# Reading a Nanobody Interface on Thioredoxin, One Substitution at a Time

The target is a thioredoxin from an unclassified Ruminococcus, possibly one domain of a longer protein. Thioredoxins are small proteins that reduce disulfide bonds in other proteins. The binder is a nanobody, a single antibody domain that grips mainly through three loops, CDR1 to CDR3. No affinity has been measured here: structures and binding outcomes alike are computed predictions.

Target sequence: MDEIELFAENFHEEVIDSELPVLIDFWAPWCGPCRAAAPAVAELAEELAELAEELAGRAKVCKVNVDEAPELASEFEVMNIPTFMVFKDGECIGREVGFRGKNSLTALLGL

Starting design: DVQLQASGGGSVQAGGSLRLSCVASQNNVLRFYGGWYRQVPGSQRERVALIILSYIDYAGSVEGRFTISRDNAKNSIYLQMNNLKPEDSAVYYCRAFRGGSYWGQGTQVTVSS

Predicted starting complex, target first:
Amino acid sequence: MDEIELFAENFHEEVIDSELPVLIDFWAPWCGPCRAAAPAVAELAEELAELAEELAGRAKVCKVNVDEAPELASEFEVMNIPTFMVFKDGECIGREVGFRGKNSLTALLGL
Amino acid sequence: DVQLQASGGGSVQAGGSLRLSCVASQNNVLRFYGGWYRQVPGSQRERVALIILSYIDYAGSVEGRFTISRDNAKNSIYLQMNNLKPEDSAVYYCRAFRGGSYWGQGTQVTVSS
């Protein structure tokens, strides 16, 4: 149970009404730094889903492909990728431009 | 400071229509997400309709009878409610999302048999 791909039609269910903190990875296939970060983001998603019991169920990871959902990237004023945002209880509680390591993302989630 | 003001409620007979309006105090607050919710005393607020960019979704109980729309030039969303039933009676709230949720004051809808 892995990263959730976001579009307008599932943003409400997956982010706004989420009972868990949500990390959103704004990325694109042409983005070299995004591809470099992808293994760490995927590992974090696996740990949060099921693989690491201490993190299981504590948050979830979503992603926005800025080519496929440019309206979402525009809405949140994502100017550089990767950009990570964290939402909790329907509120944006953190934003980080660029990938600074998995531990930085865990901290952004408040874990 | 973002404020949402909902209006257009009132009393109607079953089968009647009402149109609710929600106006945002700041530009662009309703441009991404606009939602209508309703609540009867003693219950949780329930989602009635939402509009996210061009995507629209309705609760099953109102689908086909209610229509949500948005007018970005007026910083507004609307809820056209047709063929109203007594079970539609509730306080209706609008919701926006822009880095966080914002809620309007409610507007009462009362549908009598």

Residues are numbered sequentially along each chain, not by an antibody scheme.

In the modelled complex, CDR1 sits over two target helices. The binder's F32 rests on the target's F11, L72, E75 and F76, its R31 forms a salt bridge with E75, and its Y33 hydrogen-bonds to H12. In CDR2, I52 lies against the target's A8 and H12, L53 against E71, and Y55 against E9. In CDR3, F97 reaches F11, I16, F76, F87 and G90, while R95 pairs with D17. This design is the first incumbent, and each candidate below is compared with the incumbent of the moment.

## 1. CDR3, position 99

Q: The binder's G99 has no side chain, but its backbone hydrogen-bonds to the backbone of the target's C92. Is it true that G99F would leave binding to the target unaffected?

A: No, predicted binding would rise by a large margin, and G99F becomes the incumbent. F99 keeps the backbone bond and now covers the target's F76, E77, M85 and C92. The likely reason is size: a broad aromatic ring fills space that glycine leaves empty. The salt bridge from R95 to D17 is lost along the way.

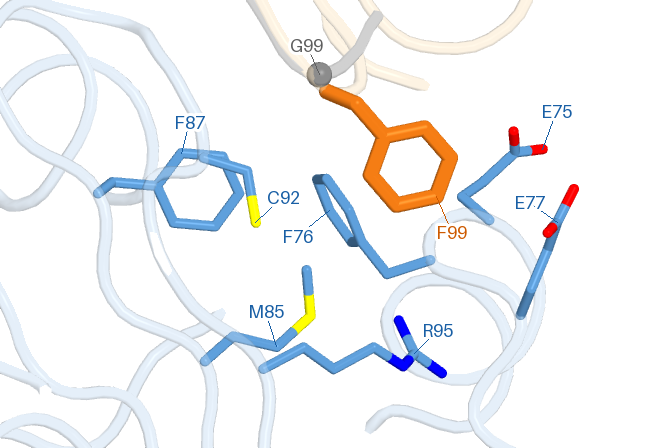
Close-up of G99F, with the old residue in gray, the new side chain in orange and target residues E75, F76, E77, M85, F87, C92 and R95 in blue. Throughout, dashed lines are the polar contacts of just the one model drawn; some don't hold up in repeat predictions, and the text doesn't count them.

## 2. CDR2, position 55

Q: The binder's Y55 lies against the target's A8 and E9. Would you be able to tell me whether Y55R damages the interface between this binder and the target?

A: Yes, binding likely suffers, and heavily, so Y55 stays. The model finds no trustworthy placement for the complex, so R55 has no contacts to interpret. On charge alone, an arginine near the target's E9 could look attractive, so the cause remains open.

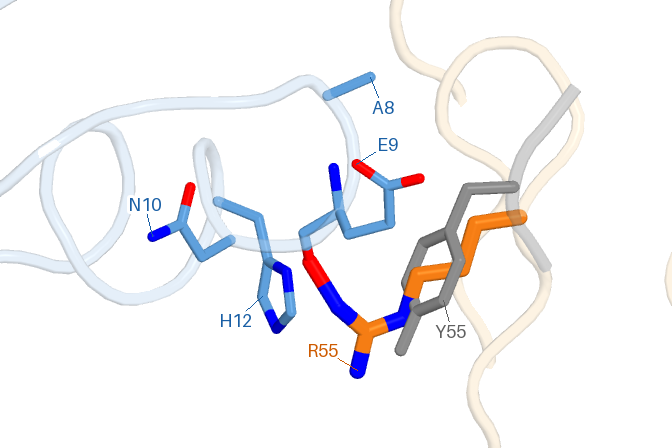
Close-up of Y55R with target residues A8, E9, N10 and H12.

## 3. CDR2 and CDR3 together

Q: The binder's L53 touches the target's E71 and E75, Y55 touches A8 and E9, and F99 covers F76, E77, M85 and C92. Identify the impact of L53F + Y55A + F99N on the binding strength of this binder.

A: Predicted binding strength falls steeply, and the incumbent is unchanged. No reliable pose emerges. Two aromatic side chains disappear at once, which may well contribute, but the candidate cannot show which substitution does the harm.

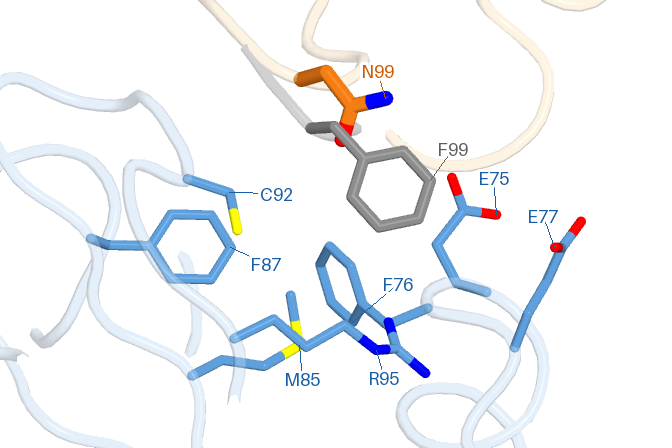
Close-up of F99N with target residues E75, F76, E77, M85, F87, C92 and R95.

## 4. CDR1, position 32

Q: The binder's F32 sits on the target's F11, L72, E75 and F76, a largely greasy patch. Rate F32Y: helps, hurts, or neutral?

A: Hurts, and severely, by prediction; F32 is retained. The modelled pose is not dependable, so new contacts cannot be read. Tyrosine differs from phenylalanine by one hydroxyl, and that added polarity probably suits this patch poorly.

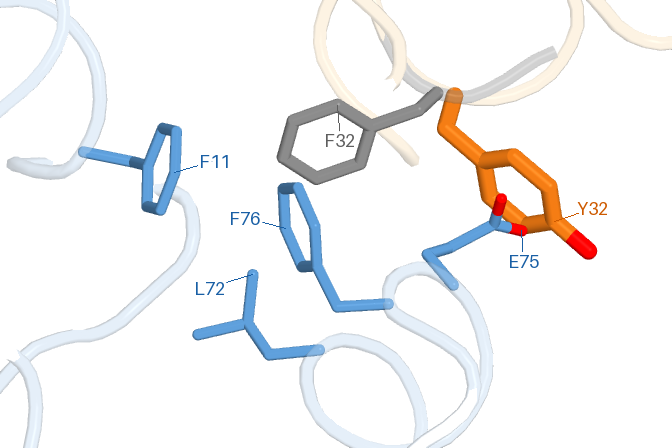
Close-up of F32Y, laid onto the earlier design's pose, with target residues F11, L72, E75 and F76.

## 5. CDR1, position 32 again

Q: The same F32, resting on the target's F11, L72, E75 and F76, is now exchanged for histidine. Is it true that F32H would leave binding to the target unaffected?

A: No, predicted binding would drop sharply, and the incumbent stands. Again the complex is not placed with confidence. Histidine is also more polar than phenylalanine, so a mismatch with the greasy surroundings is the likely reason.

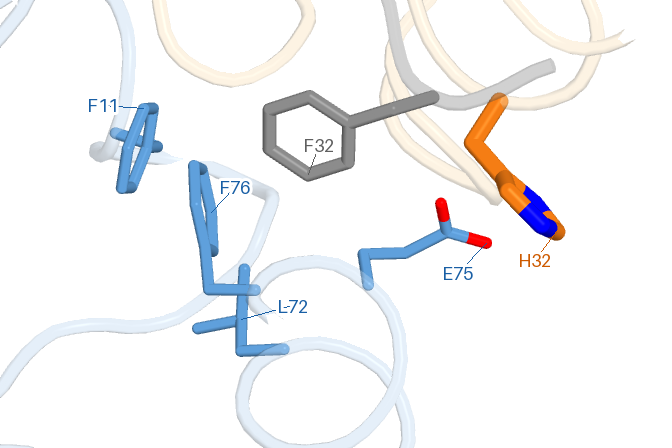
Close-up of F32H, laid onto the earlier design's pose, with target residues F11, L72, E75 and F76.

## 6. Positions 55, 95 and 99 together

Q: In the incumbent, the binder's Y55 touches the target's A8 and E9, R95 only grazes H12 and I16, and F99 covers F76, E77, M85 and C92. Would you be able to tell me whether Y55R + R95V + F99L damages the interface?

A: Yes, binding likely suffers badly, and none of the three is carried forward. The binder settles in a different pose: R55 lies against the target's W30, L99 against E71 and E75, and V95 holds nothing steadily. The original contacts of Y55 and F99 are gone, but the blame cannot be divided among the substitutions.

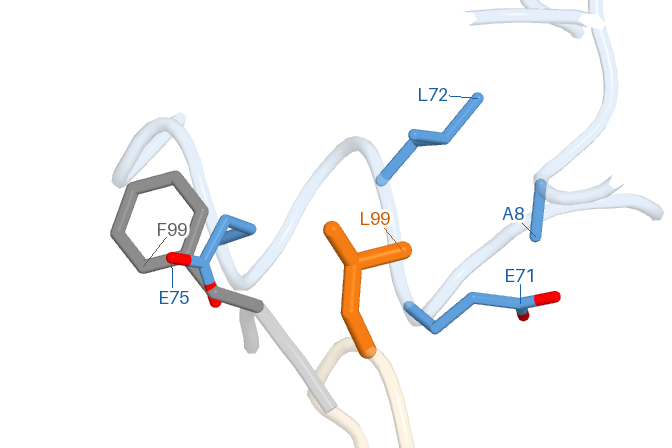
Close-up of F99L, with the old binder laid onto the new pose and target residues A8, E71, L72 and E75.

## 7. CDR3, position 99, small and polar

Q: The binder's F99 covers the target's F76, E77, M85 and C92, and its backbone bonds to that of C92. Identify the impact of F99S on the binding strength of this binder.

A: Binding strength is predicted to decrease greatly, so F99 remains. The model offers no believable pose to inspect. Serine is small and polar, and probably cannot replace the surface that the ring covers.

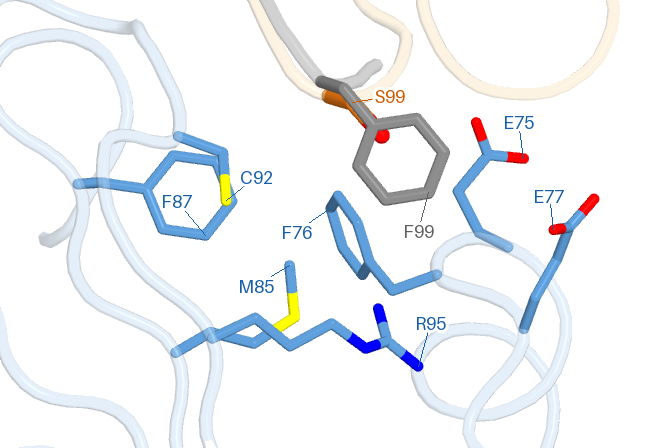
Close-up of F99S with target residues E75, F76, E77, M85, F87, C92 and R95.

## 8. CDR2, position 52

Q: The binder's I52 nestles against the target's A8 and H12. Rate I52W: helps, hurts, or neutral?

A: Hurts, with a large predicted loss; I52 stays. Yet W52 still lies on H12, and its side chain hydrogen-bonds to the backbone of A8. Elsewhere, the binder's Y37 and R95 gain bonds to D17 and S101 gains one to G90, while Y33 loses its bond to H12 and F99 its packing on C92. This tally does not explain so large a drop.

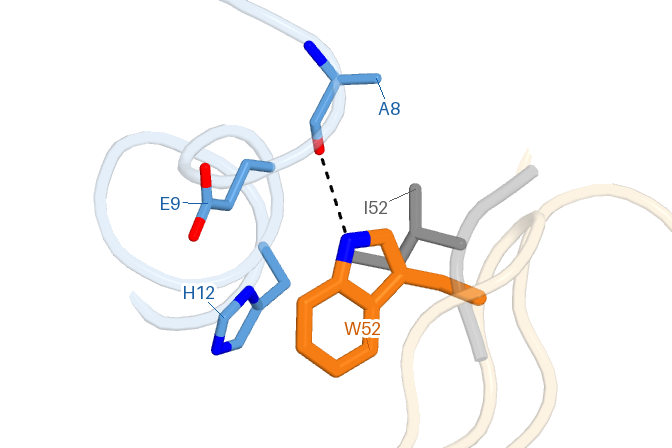
Close-up of I52W with target residues A8, E9 and H12.

## 9. CDR3, position 98

Q: In the incumbent, the binder's R98 forms salt bridges with the target's E75 and E77, and its side chain hydrogen-bonds to the backbone of E75. Is it true that R98E would leave binding to the target unaffected?

A: No, predicted binding would drop, though less drastically than in the candidates just before it. R98 is kept. E98 places a negative charge close to the target's negative E75, and repulsion is the likely reason. The binder's R31 also loses its salt bridge with E75.

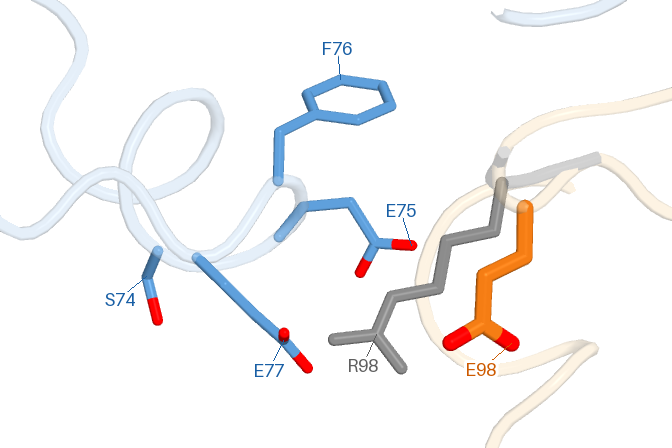
Close-up of R98E with target residues S74, E75, F76 and E77.

## 10. CDR3, position 99, greasy but smaller

Q: F99 still covers the target's F76, E77, M85 and C92. Would you be able to tell me whether F99L damages the interface between this binder and the target?

A: Yes, binding likely suffers, by a plain but not extreme margin, and the incumbent holds. L99 keeps the backbone bond to C92 and its packing on F76 and C92, but lets go of E77 and M85. Leucine is nonpolar but smaller than phenylalanine and not aromatic, so it probably covers less.

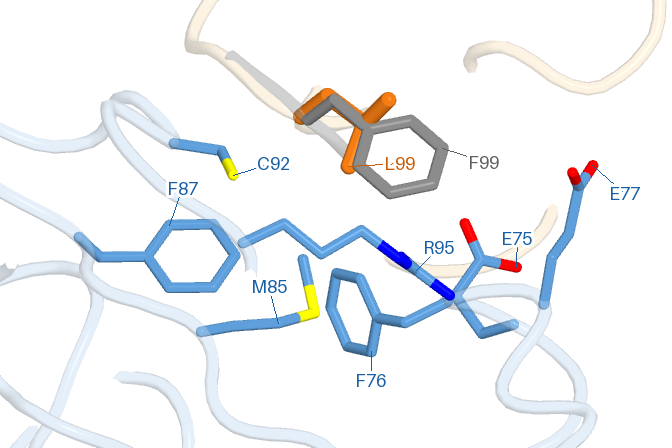
Close-up of F99L with target residues E75, F76, E77, M85, F87, C92 and R95.

## 11. CDR3, position 98, charge kept

Q: R98 holds the target's E75 and E77 through salt bridges, with a side-chain hydrogen bond to the backbone of E75. Identify the impact of R98K on the binding strength of this binder.

A: Predicted binding strength increases plainly, and R98K joins G99F in the new incumbent. The contacts do not explain the gain, since K98 makes only slight contact with the target's E75, F76, E77 and F87. Lysine does keep the positive charge, which suits this acidic spot.

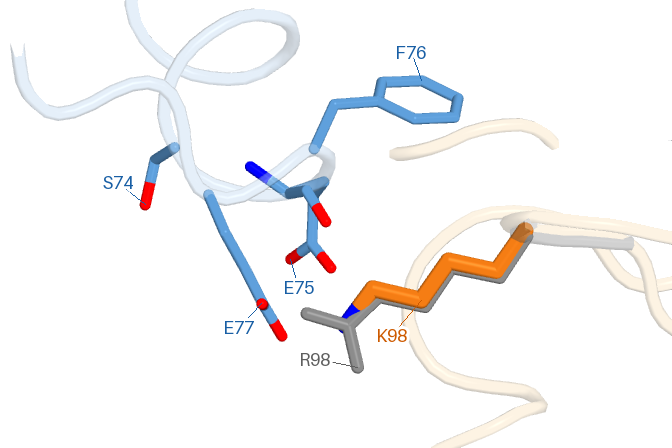
Close-up of R98K with target residues S74, E75, F76 and E77.

## 12. CDR3, position 97

Q: The binder's F97 reaches the target's F11, I16, F76, F87 and G90. Rate F97V: helps, hurts, or neutral?

A: Neutral, by prediction, and the incumbent keeps F97. V97 holds on to I16 alone. Valine is smaller but still nonpolar, which may be enough here.

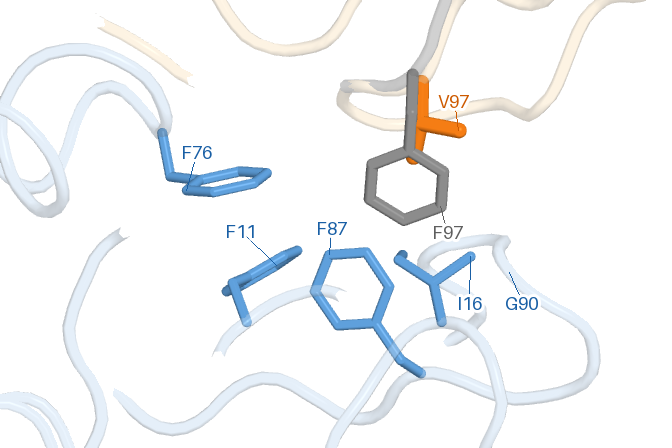
Close-up of F97V with target residues F11, I16, F76, F87 and G90.

## 13. Three positions in CDR1

Q: The binder's F32 sits on the target's F11, L72, E75 and F76, while L30 and G34 have no steady contact with the target. Is it true that L30F + F32L + G34T would leave binding unaffected?

A: No, predicted binding would fall a long way, and nothing is carried forward. The pose is too uncertain to interpret, and the candidate does not reveal which substitution is responsible.

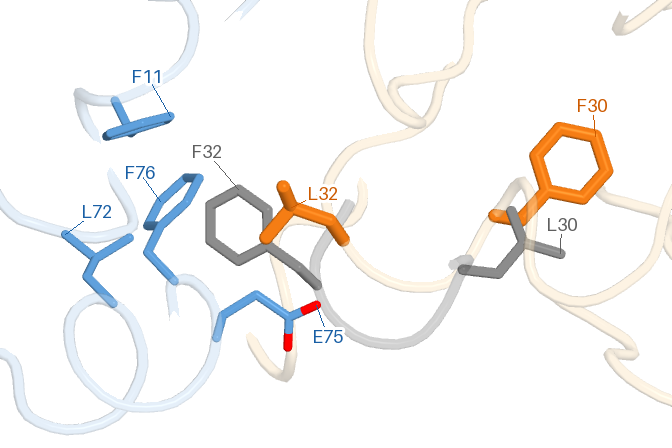
Close-up of F32L and L30F with target residues F11, L72, E75 and F76.

## 14. CDR3, position 100

Q: The binder's G100 just brushes the target's G90 and E91. Would you be able to tell me whether G100S damages the interface between this binder and the target?

A: No, binding likely holds at about the same level, and G100 stays in the incumbent. S100 brushes the same two residues, though the binder's R31 no longer packs against E75. Serine is a small addition at the edge of the contact, so little change is unsurprising.

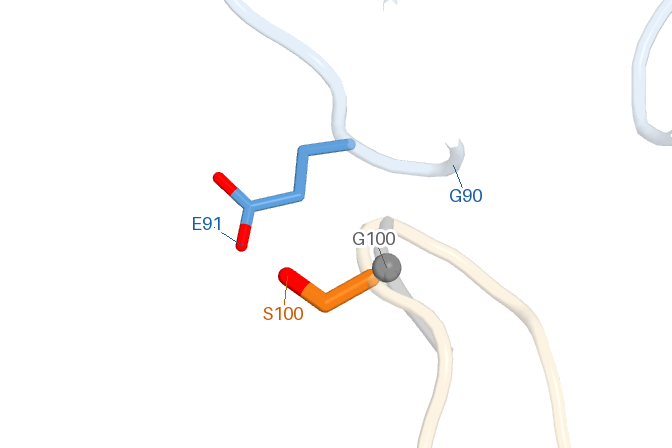
Close-up of G100S with target residues G90 and E91.

## 15. CDR1 and CDR2 together

Q: The binder's R31 pairs with the target's E75, Y33 bonds to H12 and rests on I16, and L53 touches A8, E71 and E75. Identify the impact of R31V + Y33S + L53G on the binding strength of this binder.

A: Binding strength is predicted to decrease heavily, and all three original residues remain. No firm pose results. The set removes a charge, an aromatic ring and a greasy side chain, a plausible joint cause that cannot be split into shares.

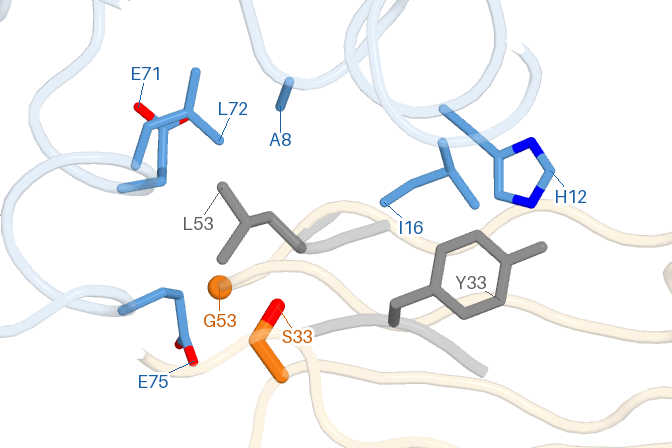
Close-up of L53G and Y33S with target residues A8, H12, I16, E71, L72 and E75.

## 16. CDR1, position 34

Q: The binder's G34 has no steady contact with the target. Rate G34T: helps, hurts, or neutral?

A: Hurts, and by a large predicted margin, so G34 stays. T34 does not touch the target either. The binder's R31 loses packing on E75 and Y55 loses packing on A8, so the effect appears indirect, but these losses seem modest beside the drop.

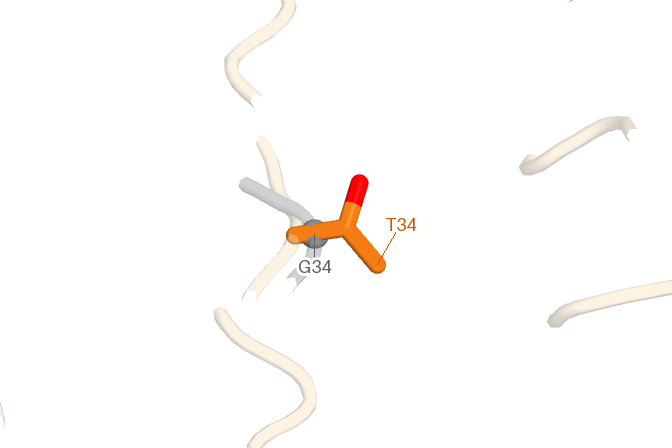
Close-up of G34T, with no target residue close enough to be drawn.

## 17. Positions 32, 34 and 97 together

Q: The binder's F32 sits on the target's F11, L72, E75 and F76, F97 reaches F11, I16, F76, F87 and G90, and G34 touches nothing steadily. Is it true that F32L + G34T + F97V would leave binding unaffected?

A: No, predicted binding would rise plainly, and all three enter the incumbent. L32 keeps F11, E75 and F76, V97 keeps I16, and T34 stays clear of the target. The contacts do not explain a gain. G34T alone is predicted to hurt and F97V alone to be neutral, so the benefit seems to depend on the combination.

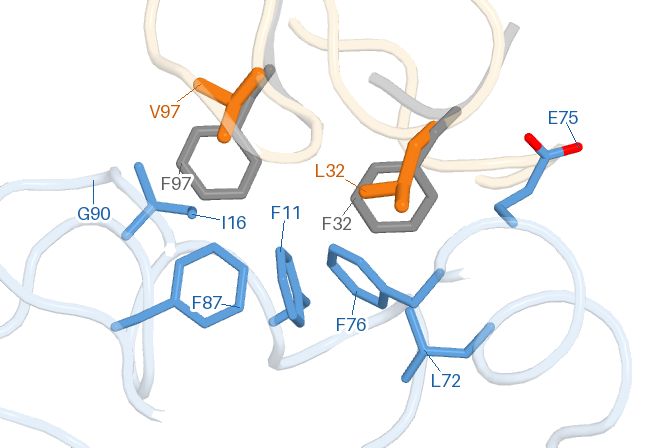
Close-up of F32L and F97V with target residues F11, I16, L72, E75, F76, F87 and G90.

## The best design

The overall best is this last incumbent, which carries F32L, G34T, F97V, R98K and G99F. It is predicted to bind far better than the starting design, in a confident pose where K98 now forms a salt bridge with the target's E75.

Final design: DVQLQASGGGSVQAGGSLRLSCVASQNNVLRLYTGWYRQVPGSQRERVALIILSYIDYAGSVEGRFTISRDNAKNSIYLQMNNLKPEDSAVYYCRAVKFGSYWGQGTQVTVSS

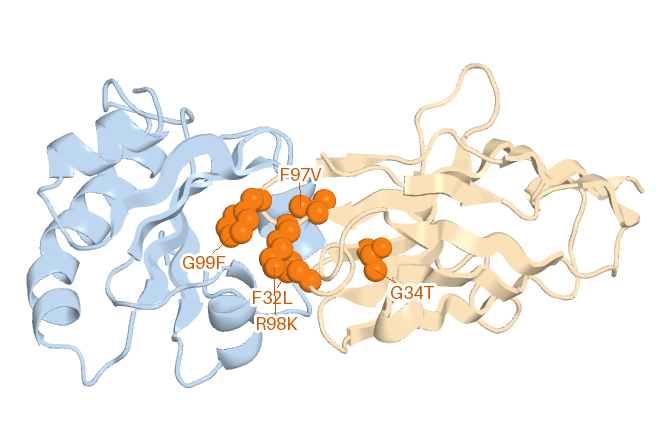
The whole final complex, with the target in pale blue, the binder in pale orange and the side chains that differ from the start as orange spheres.

## What this target wants from a binder

The predictions most clearly favor a large aromatic side chain at binder position 99, over the target's F76, E77, M85 and C92. Leucine is weaker there, and serine weaker still. Position 32 faces F11, E75 and F76 and favors a nonpolar side chain. Tyrosine and histidine are best avoided, while leucine is supported only alongside G34T and F97V.

Position 98 favors a positive charge beside the target's E75, with lysine ahead of arginine and glutamate disfavored. Position 97 needs something nonpolar against I16, and valine serves about as well as phenylalanine. In CDR2, the predictions favor keeping I52 near A8 and Y55 near A8 and E9, since tryptophan at 52 and arginine at 55 each bring a large predicted loss.

R31, Y33 and L53 look worth keeping for their contacts with E75, H12 and the E71 region, but they are tested only in groups, so their separate value is unknown. Position 100 tolerates serine. Position 34 calls for caution: threonine is predicted to hurt alone yet is accepted in the best design, a reminder that a substitution's effect can depend on its companions.